The starting design is an antibody Fv against a DUF551 domain-containing protein from Coprococcus.

Target: MSNGWIPTTERLPDQREFIESYVQSAYAAEFLVTIEGADKATTLYYSQTGVWFDEQREPYKVVAWMPLPERYKG

Starting design: VH: QVQLVQSGAEVKKPGASVKVSCKASGYTSTNYLIHWVRQAPGQGLEWMGYISKDGVITSYHQNFKDRVTMTRDTSISTAYMELSRLRSDDTAVYYCARVPWDPLSDTLTIIWGQGTTVTVSS VL: DIVMSQSPSSLSASVGDRVTITCKSSQSLFSSDFNDNRLAWYQQKPGKSPKLLIYWASNRASGVPDRFSGSGSGTDFTLTISSLQPEDFATYYCQQAFPPWTFGQGTKLEIK

Predicted starting complex, target first:
Amino acid sequence: MSNGWIPTTERLPDQREFIESYVQSAYAAEFLVTIEGADKATTLYYSQTGVWFDEQREPYKVVAWMPLPERYKG
Amino acid sequence: QVQLVQSGAEVKKPGASVKVSCKASGYTSTNYLIHWVRQAPGQGLEWMGYISKDGVITSYHQNFKDRVTMTRDTSISTAYMELSRLRSDDTAVYYCARVPWDPLSDTLTIIWGQGTTVTVSS
Amino acid sequence: DIVMSQSPSSLSASVGDRVTITCKSSQSLFSSDFNDNRLAWYQQKPGKSPKLLIYWASNRASGVPDRFSGSGSGTDFTLTISSLQPEDFATYYCQQAFPPWTFGQGTKLEIK
Repeated sequence: MSNGWIPTTERLPDQREFIESYVQSAYAAEFLVTIEGADKATTLYYSQTGVWFDEQREPYKVVAWMPLPERYKG
Repeated sequence: QVQLVQSGAEVKKPGASVKVSCKASGYTSTNYLIHWVRQAPGQGLEWMGYISKDGVITSYHQNFKDRVTMTRDTSISTAYMELSRLRSDDTAVYYCARVPWDPLSDTLTIIWGQGTTVTVSS
Repeated sequence: DIVMSQSPSSLSASVGDRVTITCKSSQSLFSSDFNDNRLAWYQQKPGKSPKLLIYWASNRASGVPDRFSGSGSGTDFTLTISSLQPEDFATYYCQQAFPPWTFGQGTKLEIK
């Protein structure tokens, strides 16, 4: 919880974070998430209306999130 | 274009297990959530569950949750469905499917595997 | 589970007829998250995988002839084939797309 993860009960992504994480091809932001009940982290999209969803428009309940790291530059 | 290719037909005795594979071919840069649906002879379609793109999430229908295990190996673009403690009413064609969504055109489609016939005979 | 009630169970029709198949869900299929109705229609011929005709209640899938149309919202949905062709004789299913997915029992459309 304390290693850069943000619980959704504390706060959700703000507009700046949304814009910084925006994926043009998905018309949504993308974040690292912990889905309720999962034992591993994964990635999901986050819509402007506050929905966490996947590549098939399936919504999920997310308990924590954080920005994706920048790509490795060597 | 993406195709889903499933493993071949299986004949099993009651009490055995079966593991069906579903391999994506064609466009392989992205793994997708895979649904599993079965159809008994002369019957309608019955959803069994899904496994997420990286296997982190599985969701099983209540009727199967005690007997089904869905896994995947993303390095070879393959999903698996294993059904245990087979009985004669598990005889069916088993399908994998994915539901691509294109946000640019806001269009949805579905890609089905060819189906795997599993026969459970006593 | 959301129950999908499809009618009729079967029907006989002639080439050129207008055909209507209905589907009723036990609860609303409207998704406020995406502002759509999570209802699909499929065509299935013997020995083949189902083929998507309509998604989100009224959107025609790619390659599907415009004689196929879907309508409805909430709990009541309709598939219409405006002028039946020989290749349209098949079984049709409605499906709600909130997991767990559920399907209607099917409508077998036969040549008269």

HC and LC mark the binder's heavy and light chains, each numbered sequentially. All structures and changes in binding come from a computational model, not from measurement.

The Fv sits around the target loop from E55 to E58. HC L33 and V99 pack on target Q56, while HC W101, LC F34 and LC W56 surround target R57, which forms salt bridges with HC D106 and LC D36. CDR-H2 covers the patch around target T42, and CDR-H3 reaches target S25 to Y27.

## Trial 1: CDR-H3

The edits are HC P100H+W101Y+D106N. The proline has no steady contact, the tryptophan packs on target F53 and R57, and the aspartate pairs with that arginine. The bottom line is improved predicted binding, making this the incumbent.

HC Y101 keeps both packing partners, adds target Y45 and E55, and hydrogen-bonds to the latter backbone to backbone. HC N106 hydrogen-bonds to target R57 and meets target Y27, while HC H100 only grazes target E55. Elsewhere, HC K53 gains a salt bridge to target E55, and HC Y50 a hydrogen bond to target Y60. This wider polar network probably helps, though the trial cannot apportion credit.

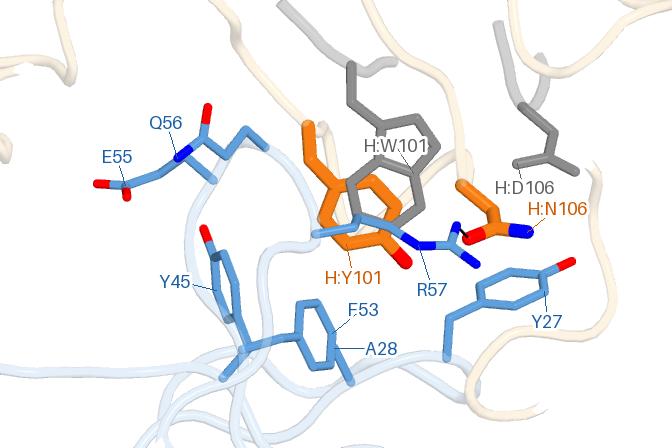
HC W101Y+D106N near target Y27, F53, E55 and R57, with old side chains gray, new ones orange and target residues blue. The close-ups each come from a single predicted structure, whose polar contacts are dashed; some don't hold up in repeat predictions, and the text doesn't count them.

## Trial 2: CDR-L1

LC D36G replaces an aspartate that forms a salt bridge with target R57. Predicted affinity trails the incumbent's by a wide margin. The model cannot place the variant reliably; lost charge pairing and a looser backbone are both plausible causes.

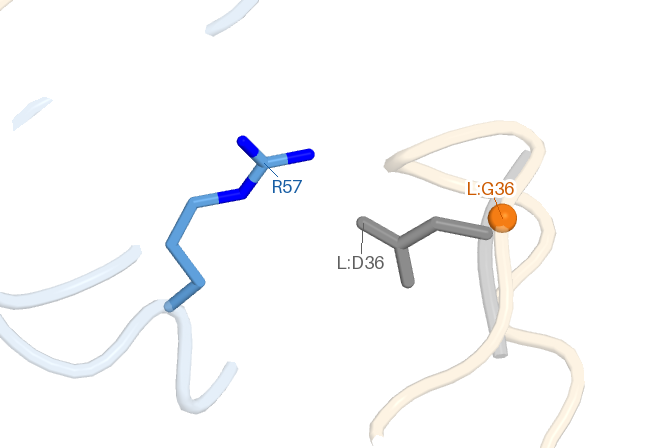
LC D36G beside target R57, laid onto the incumbent's pose.

## Trial 3: CDR-H1

HC L33T changes a leucine resting on target Q56. It is predicted to be an improvement and is carried forward. Threonine keeps that packing, adds a hydrogen bond to the glutamine and contacts target E55, although HC Y101 loses its packing on target Y45 and E55. A small, neutral hydroxyl side chain seems to suit this polar loop better than leucine.

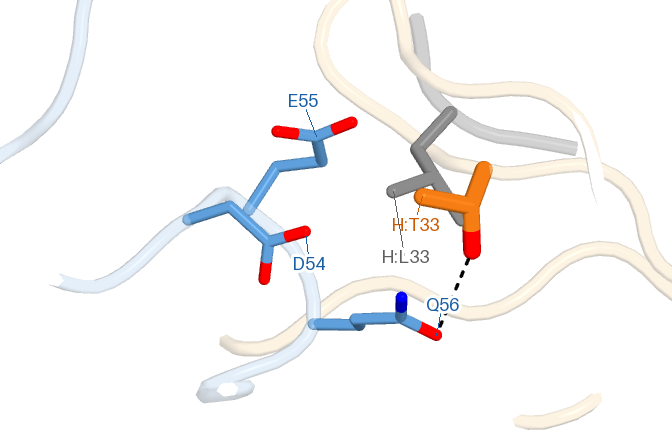
HC L33T with target D54, E55 and Q56.

## Trial 4: CDR-H1, H3 and L3

HC T33D+I110V comes with LC P99N. The threonine engages target E55 and Q56, the isoleucine has no steady partner, and the proline packs on target E58. Modelled engagement wanes sharply. HC D33 lies close to target D54, and LC N99 scarcely reaches target E58. Repulsion between the aspartates is a likely contributor, but no edit is isolated.

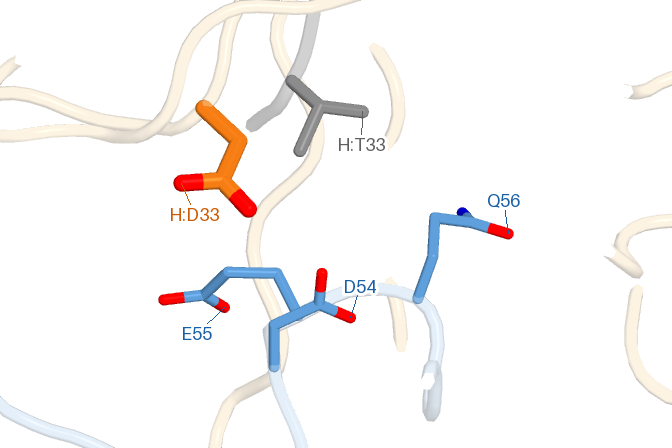
HC T33D with target D54, E55 and Q56.

## Trial 5: The HC loops

In HC Y32F+I57E+V99G, the old tyrosine brushes target E55, the isoleucine packs on target I35 and Y60, and the valine on target Q56. The bottom line is much poorer predicted binding. No dependable pose emerges. Charge at a hydrophobic contact could be responsible, as could losing the valine's packing.

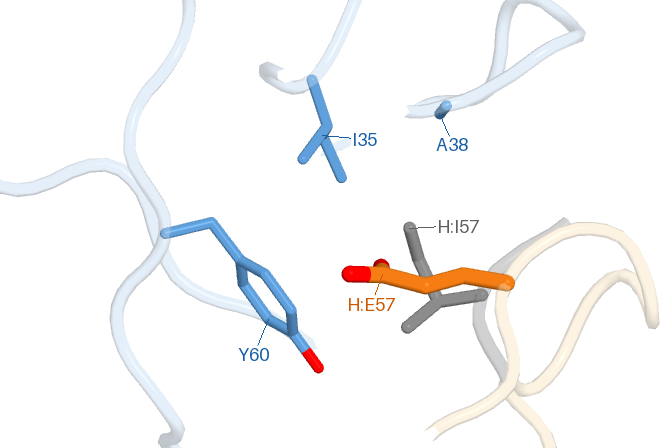
HC I57E near target I35, A38 and Y60, laid onto the incumbent's pose.

## Trial 6: CDR-L3

LC A97S alters an alanine in marginal contact with target E58. Computed affinity roughly equals that of the incumbent, which stays. Serine is just as peripheral, so its hydroxyl apparently finds nothing useful.

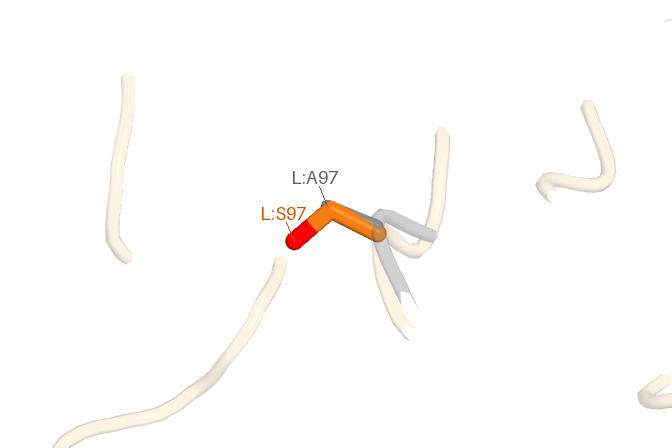
LC A97S, with no target residue close enough to draw.

## Trial 7: CDR-L1

LC R38Q replaces an arginine that hydrogen-bonds to the backbone of target R57 while sitting near its positive charge. The edit is predicted to be a wash and is not kept. Glutamine makes only faint contact there, so relief from repulsion may offset the lost bond.

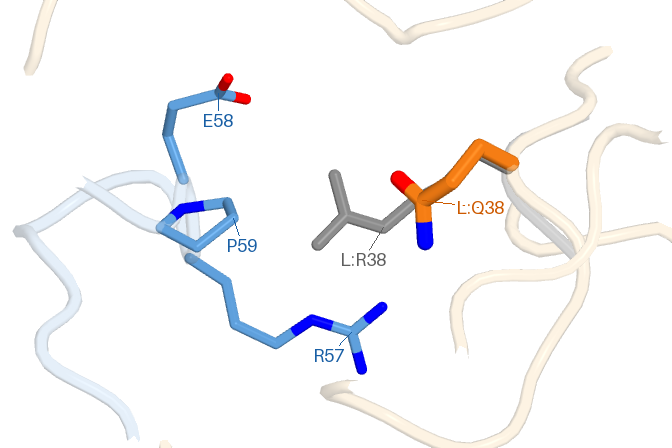
LC R38Q with target R57, E58 and P59.

## Trial 8: CDR-H1, H3 and L1

HC Y32A+P103Y comes with LC F34V. The tyrosine grazes target E55, the proline rests on target A26, and the phenylalanine spans target V51, F53, R57 and P59. Predicted engagement falls steeply. The Fv adopts a different pose, where neither new HC residue holds a contact and LC V34 retains only target R57. Losing the broad aromatic surface may matter, though the other edits confound that reading.

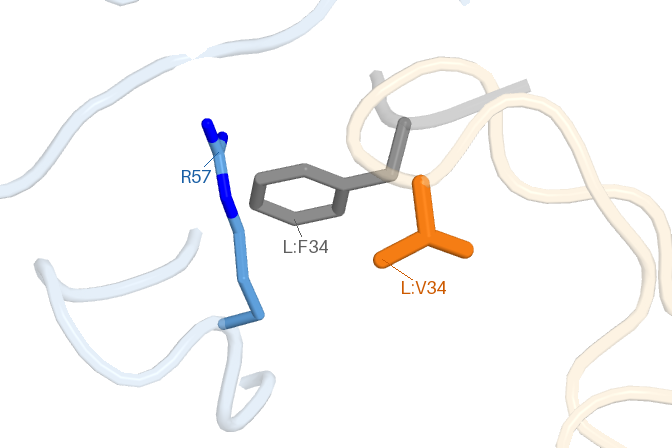
LC F34V beside target R57, with the incumbent laid onto the new pose.

## Trial 9: CDR-H1 and H2

HC N31W+Y32R+D54S changes residues that respectively hydrogen-bond to target Y45, brush target E55 and hydrogen-bond to target T42. The net result is poorer predicted binding. HC R32 packs on target E55, but both hydrogen bonds disappear, as does the one from HC Y50 to target Y60. Together these losses probably outweigh the gains around target E55.

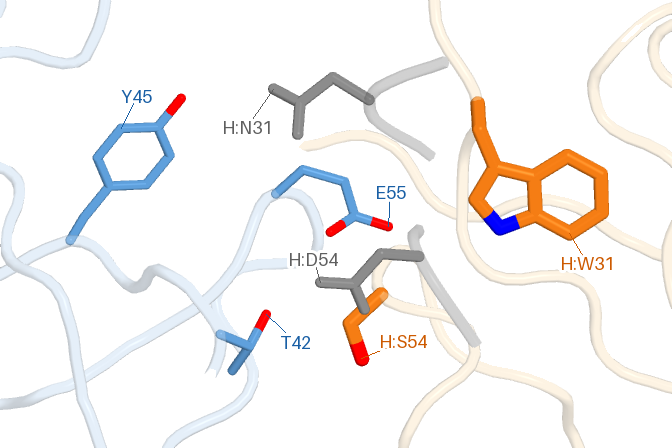
HC N31W+D54S with target T42, Y45 and E55.

## Trial 10: CDR-H3

HC Y101W restores the starting residue in place of a tyrosine that packs on target Q56 and R57 and shares a backbone hydrogen bond with target E55. Expected affinity trails the incumbent's. Tryptophan keeps those contacts and adds target F53, while LC F34 loses target V51. The larger ring may disturb LC packing, though the contacts give no clear explanation. The reversal suggests tyrosine contributes to the gain in trial 1.

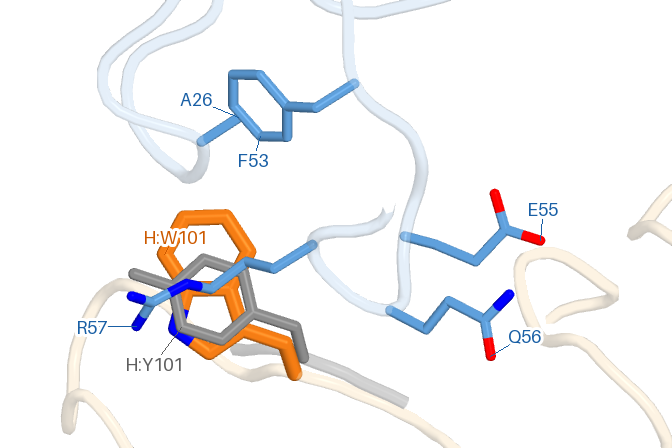
HC Y101W among target F53, E55, Q56 and R57.

## Trial 11: CDR-H3

HC Y101K changes the same tyrosine, lying along target E55 to R57. The model calls it a major setback and finds no reliable pose. Lysine lacks the flat packing surface and would probably bring positive charge close to target R57.

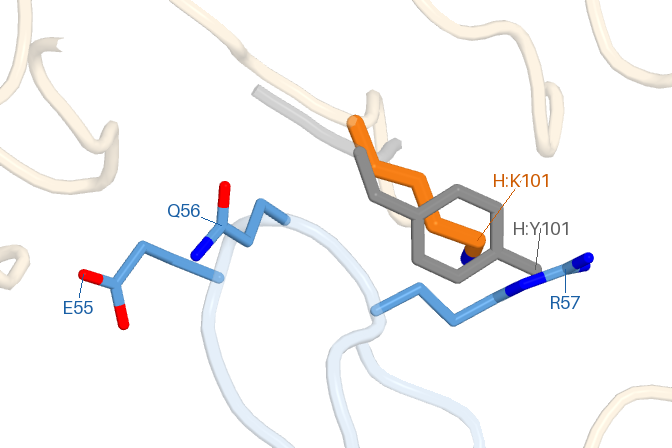
HC Y101K near target E55, Q56 and R57, laid onto the incumbent's pose.

## Trial 12: CDR-L1

LC D36P revisits the aspartate paired with target R57. Computed engagement weakens greatly. Proline makes no lasting contact, and some HC contacts with target E55 and Y60 also vanish. The missing salt bridge is a likely cause shared with glycine, although both substitutions can also reshape a loop.

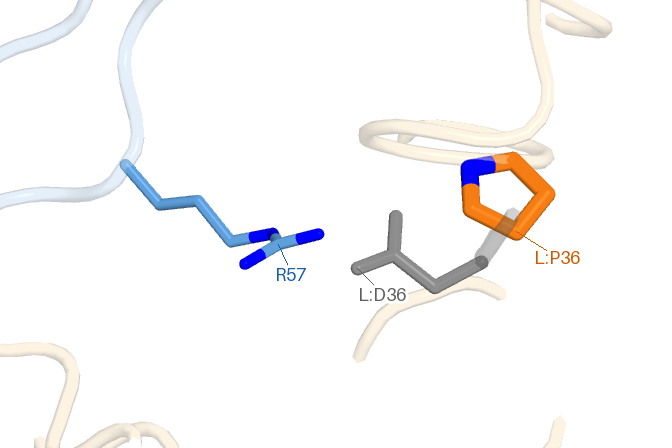
LC D36P beside target R57.

## Trial 13: CDR-L1

LC R38E reverses the charge of the arginine bonded to the backbone of target R57. The bottom line is far poorer predicted binding. Glutamate does form a salt bridge with target R57, but HC T33 loses its packing on target E55 and its bond to target Q56, and HC Y50 its bond to target Y60. Since glutamine is tolerated here, the negative charge may be shifting the interface at the HC's expense.

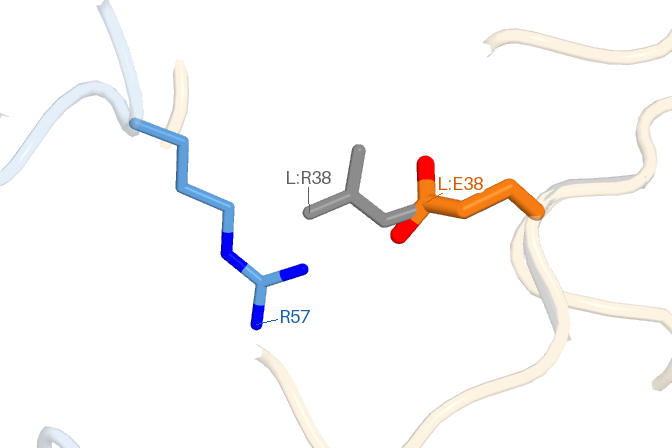
LC R38E beside target R57, with the incumbent laid onto the new pose.

## Trial 14: CDR-H3

HC H100R replaces a histidine that skims target E55. Predicted affinity about matches that of the incumbent, which is retained. Arginine also only skims the glutamate, apparently too poorly placed for a salt bridge.

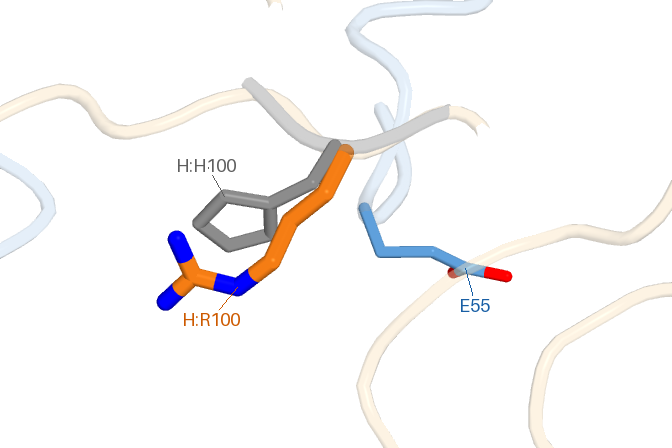
HC H100R beside target E55.

## Trial 15: CDR-H1, H2 and L1

HC Y32I+Y50W comes with LC F34M. HC Y32 grazes target E55, HC Y50 hydrogen-bonds to target Y60, and LC F34 covers target V51, F53, R57 and P59. The combination is a predicted setback. Tryptophan packs on target Y60 without the bond, methionine gains a backbone bond to target R57 but gives up target V51, and HC T33 switches its hydrogen bonding from target Q56 to E55. Any of these exchanges could contribute.

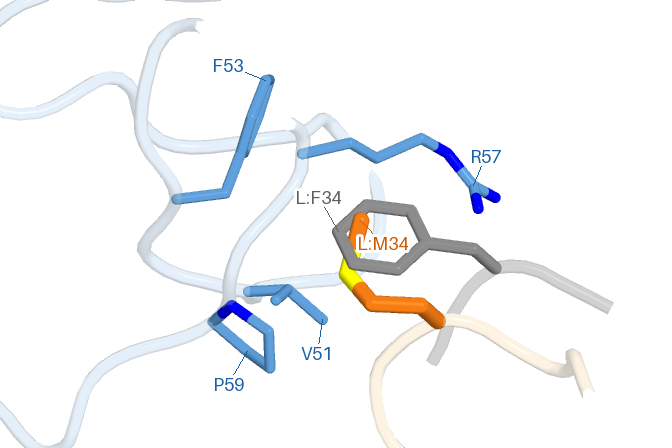
LC F34M with target V51, F53, R57 and P59.

## Trial 16: CDR-H2

HC K53Y changes a lysine that bonds to the backbone of target T43 and meets target E55 through packing, a backbone hydrogen bond and a salt bridge. Modelled engagement drops sharply. Tyrosine still hydrogen-bonds to both residues and keeps the packing, which points to the salt bridge as the important loss.

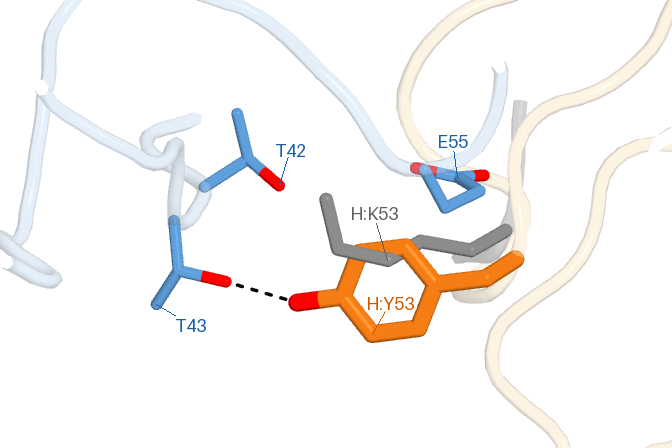
HC K53Y with target T42, T43 and E55.

## Trial 17: CDR-H1 and H3

HC Y32H+V99K+P103L alters a light touch on target E55 and packing on target Q56 and A26, respectively. The upshot is much poorer predicted binding, with no trustworthy pose. A long, charged lysine may fit badly in the valine's space, but its effect cannot be separated from the others.

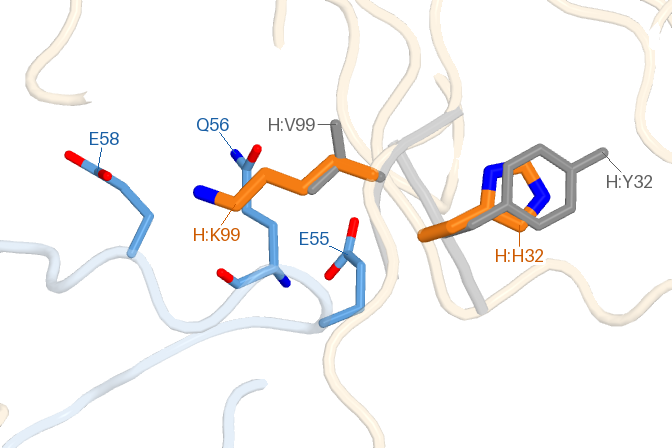
HC Y32H+V99K near target E55, Q56 and E58, laid onto the incumbent's pose.

## Trial 18: CDR-H3

HC L108P replaces a leucine that only just reaches target Q56. Computed affinity falls short of the incumbent's. Proline has no steady contact, and HC T33 trades its bond to target Q56 for one to target E55, where it stops packing. The cost may be indirect, arising from a constrained CDR-H3 backbone.

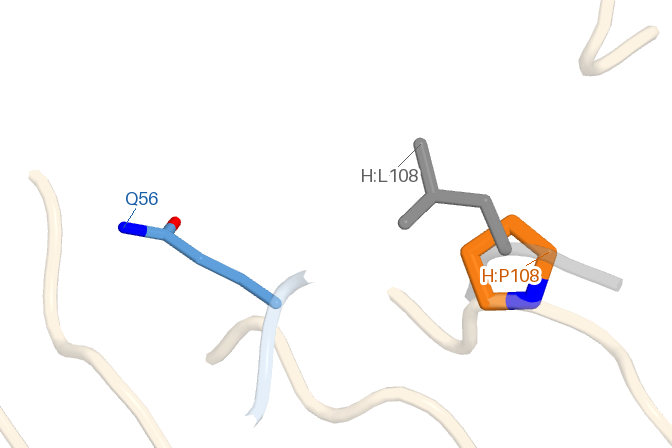
HC L108P beside target Q56.

## The resulting design

The best design is the incumbent from trial 3, carrying HC L33T+P100H+W101Y+D106N with the LC unchanged. It is predicted to bind far better than the start, with moderate confidence in the modelled interface.

Final design: VH: QVQLVQSGAEVKKPGASVKVSCKASGYTSTNYTIHWVRQAPGQGLEWMGYISKDGVITSYHQNFKDRVTMTRDTSISTAYMELSRLRSDDTAVYYCARVHYDPLSNTLTIIWGQGTTVTVSS VL: DIVMSQSPSSLSASVGDRVTITCKSSQSLFSSDFNDNRLAWYQQKPGKSPKLLIYWASNRASGVPDRFSGSGSGTDFTLTISSLQPEDFATYYCQQAFPPWTFGQGTKLEIK

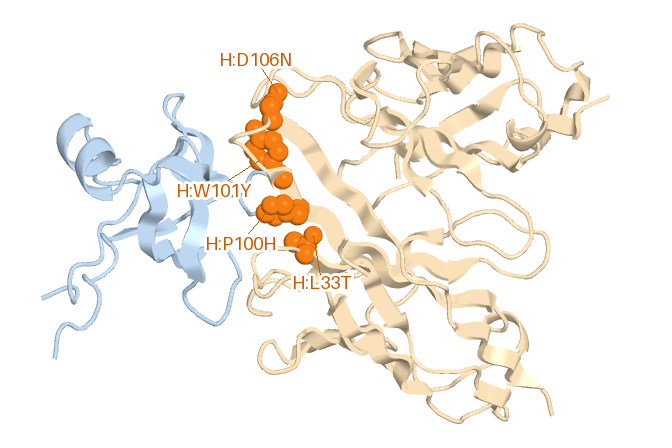
The final complex, with the target pale blue, the binder pale orange and the side chains of HC L33T+P100H+W101Y+D106N as orange spheres.

## What this target wants

The predictions favor a binder that encloses target E55, Q56 and R57. Single edits support a small, neutral hydrogen-bonding residue at HC 33, lysine at HC 53 to pair with target E55, tyrosine over tryptophan or lysine at HC 101, and aspartate at LC 36 to pair with target R57.

Combined edits suggest, less firmly, keeping aromatic LC F34, hydrophobic HC I57, V99 and P103, and the hydrogen bonds from HC N31, Y50 and D54. The peripheral HC 100 and LC 97 tolerate the substitutions tried, without predicted gain.

LC 38 accepts arginine or glutamine, but the predictions disfavor glutamate despite its new salt bridge. They also argue against glycine or proline at LC 36, proline at HC 108 and, more tentatively, an acid at HC 33 beside target D54.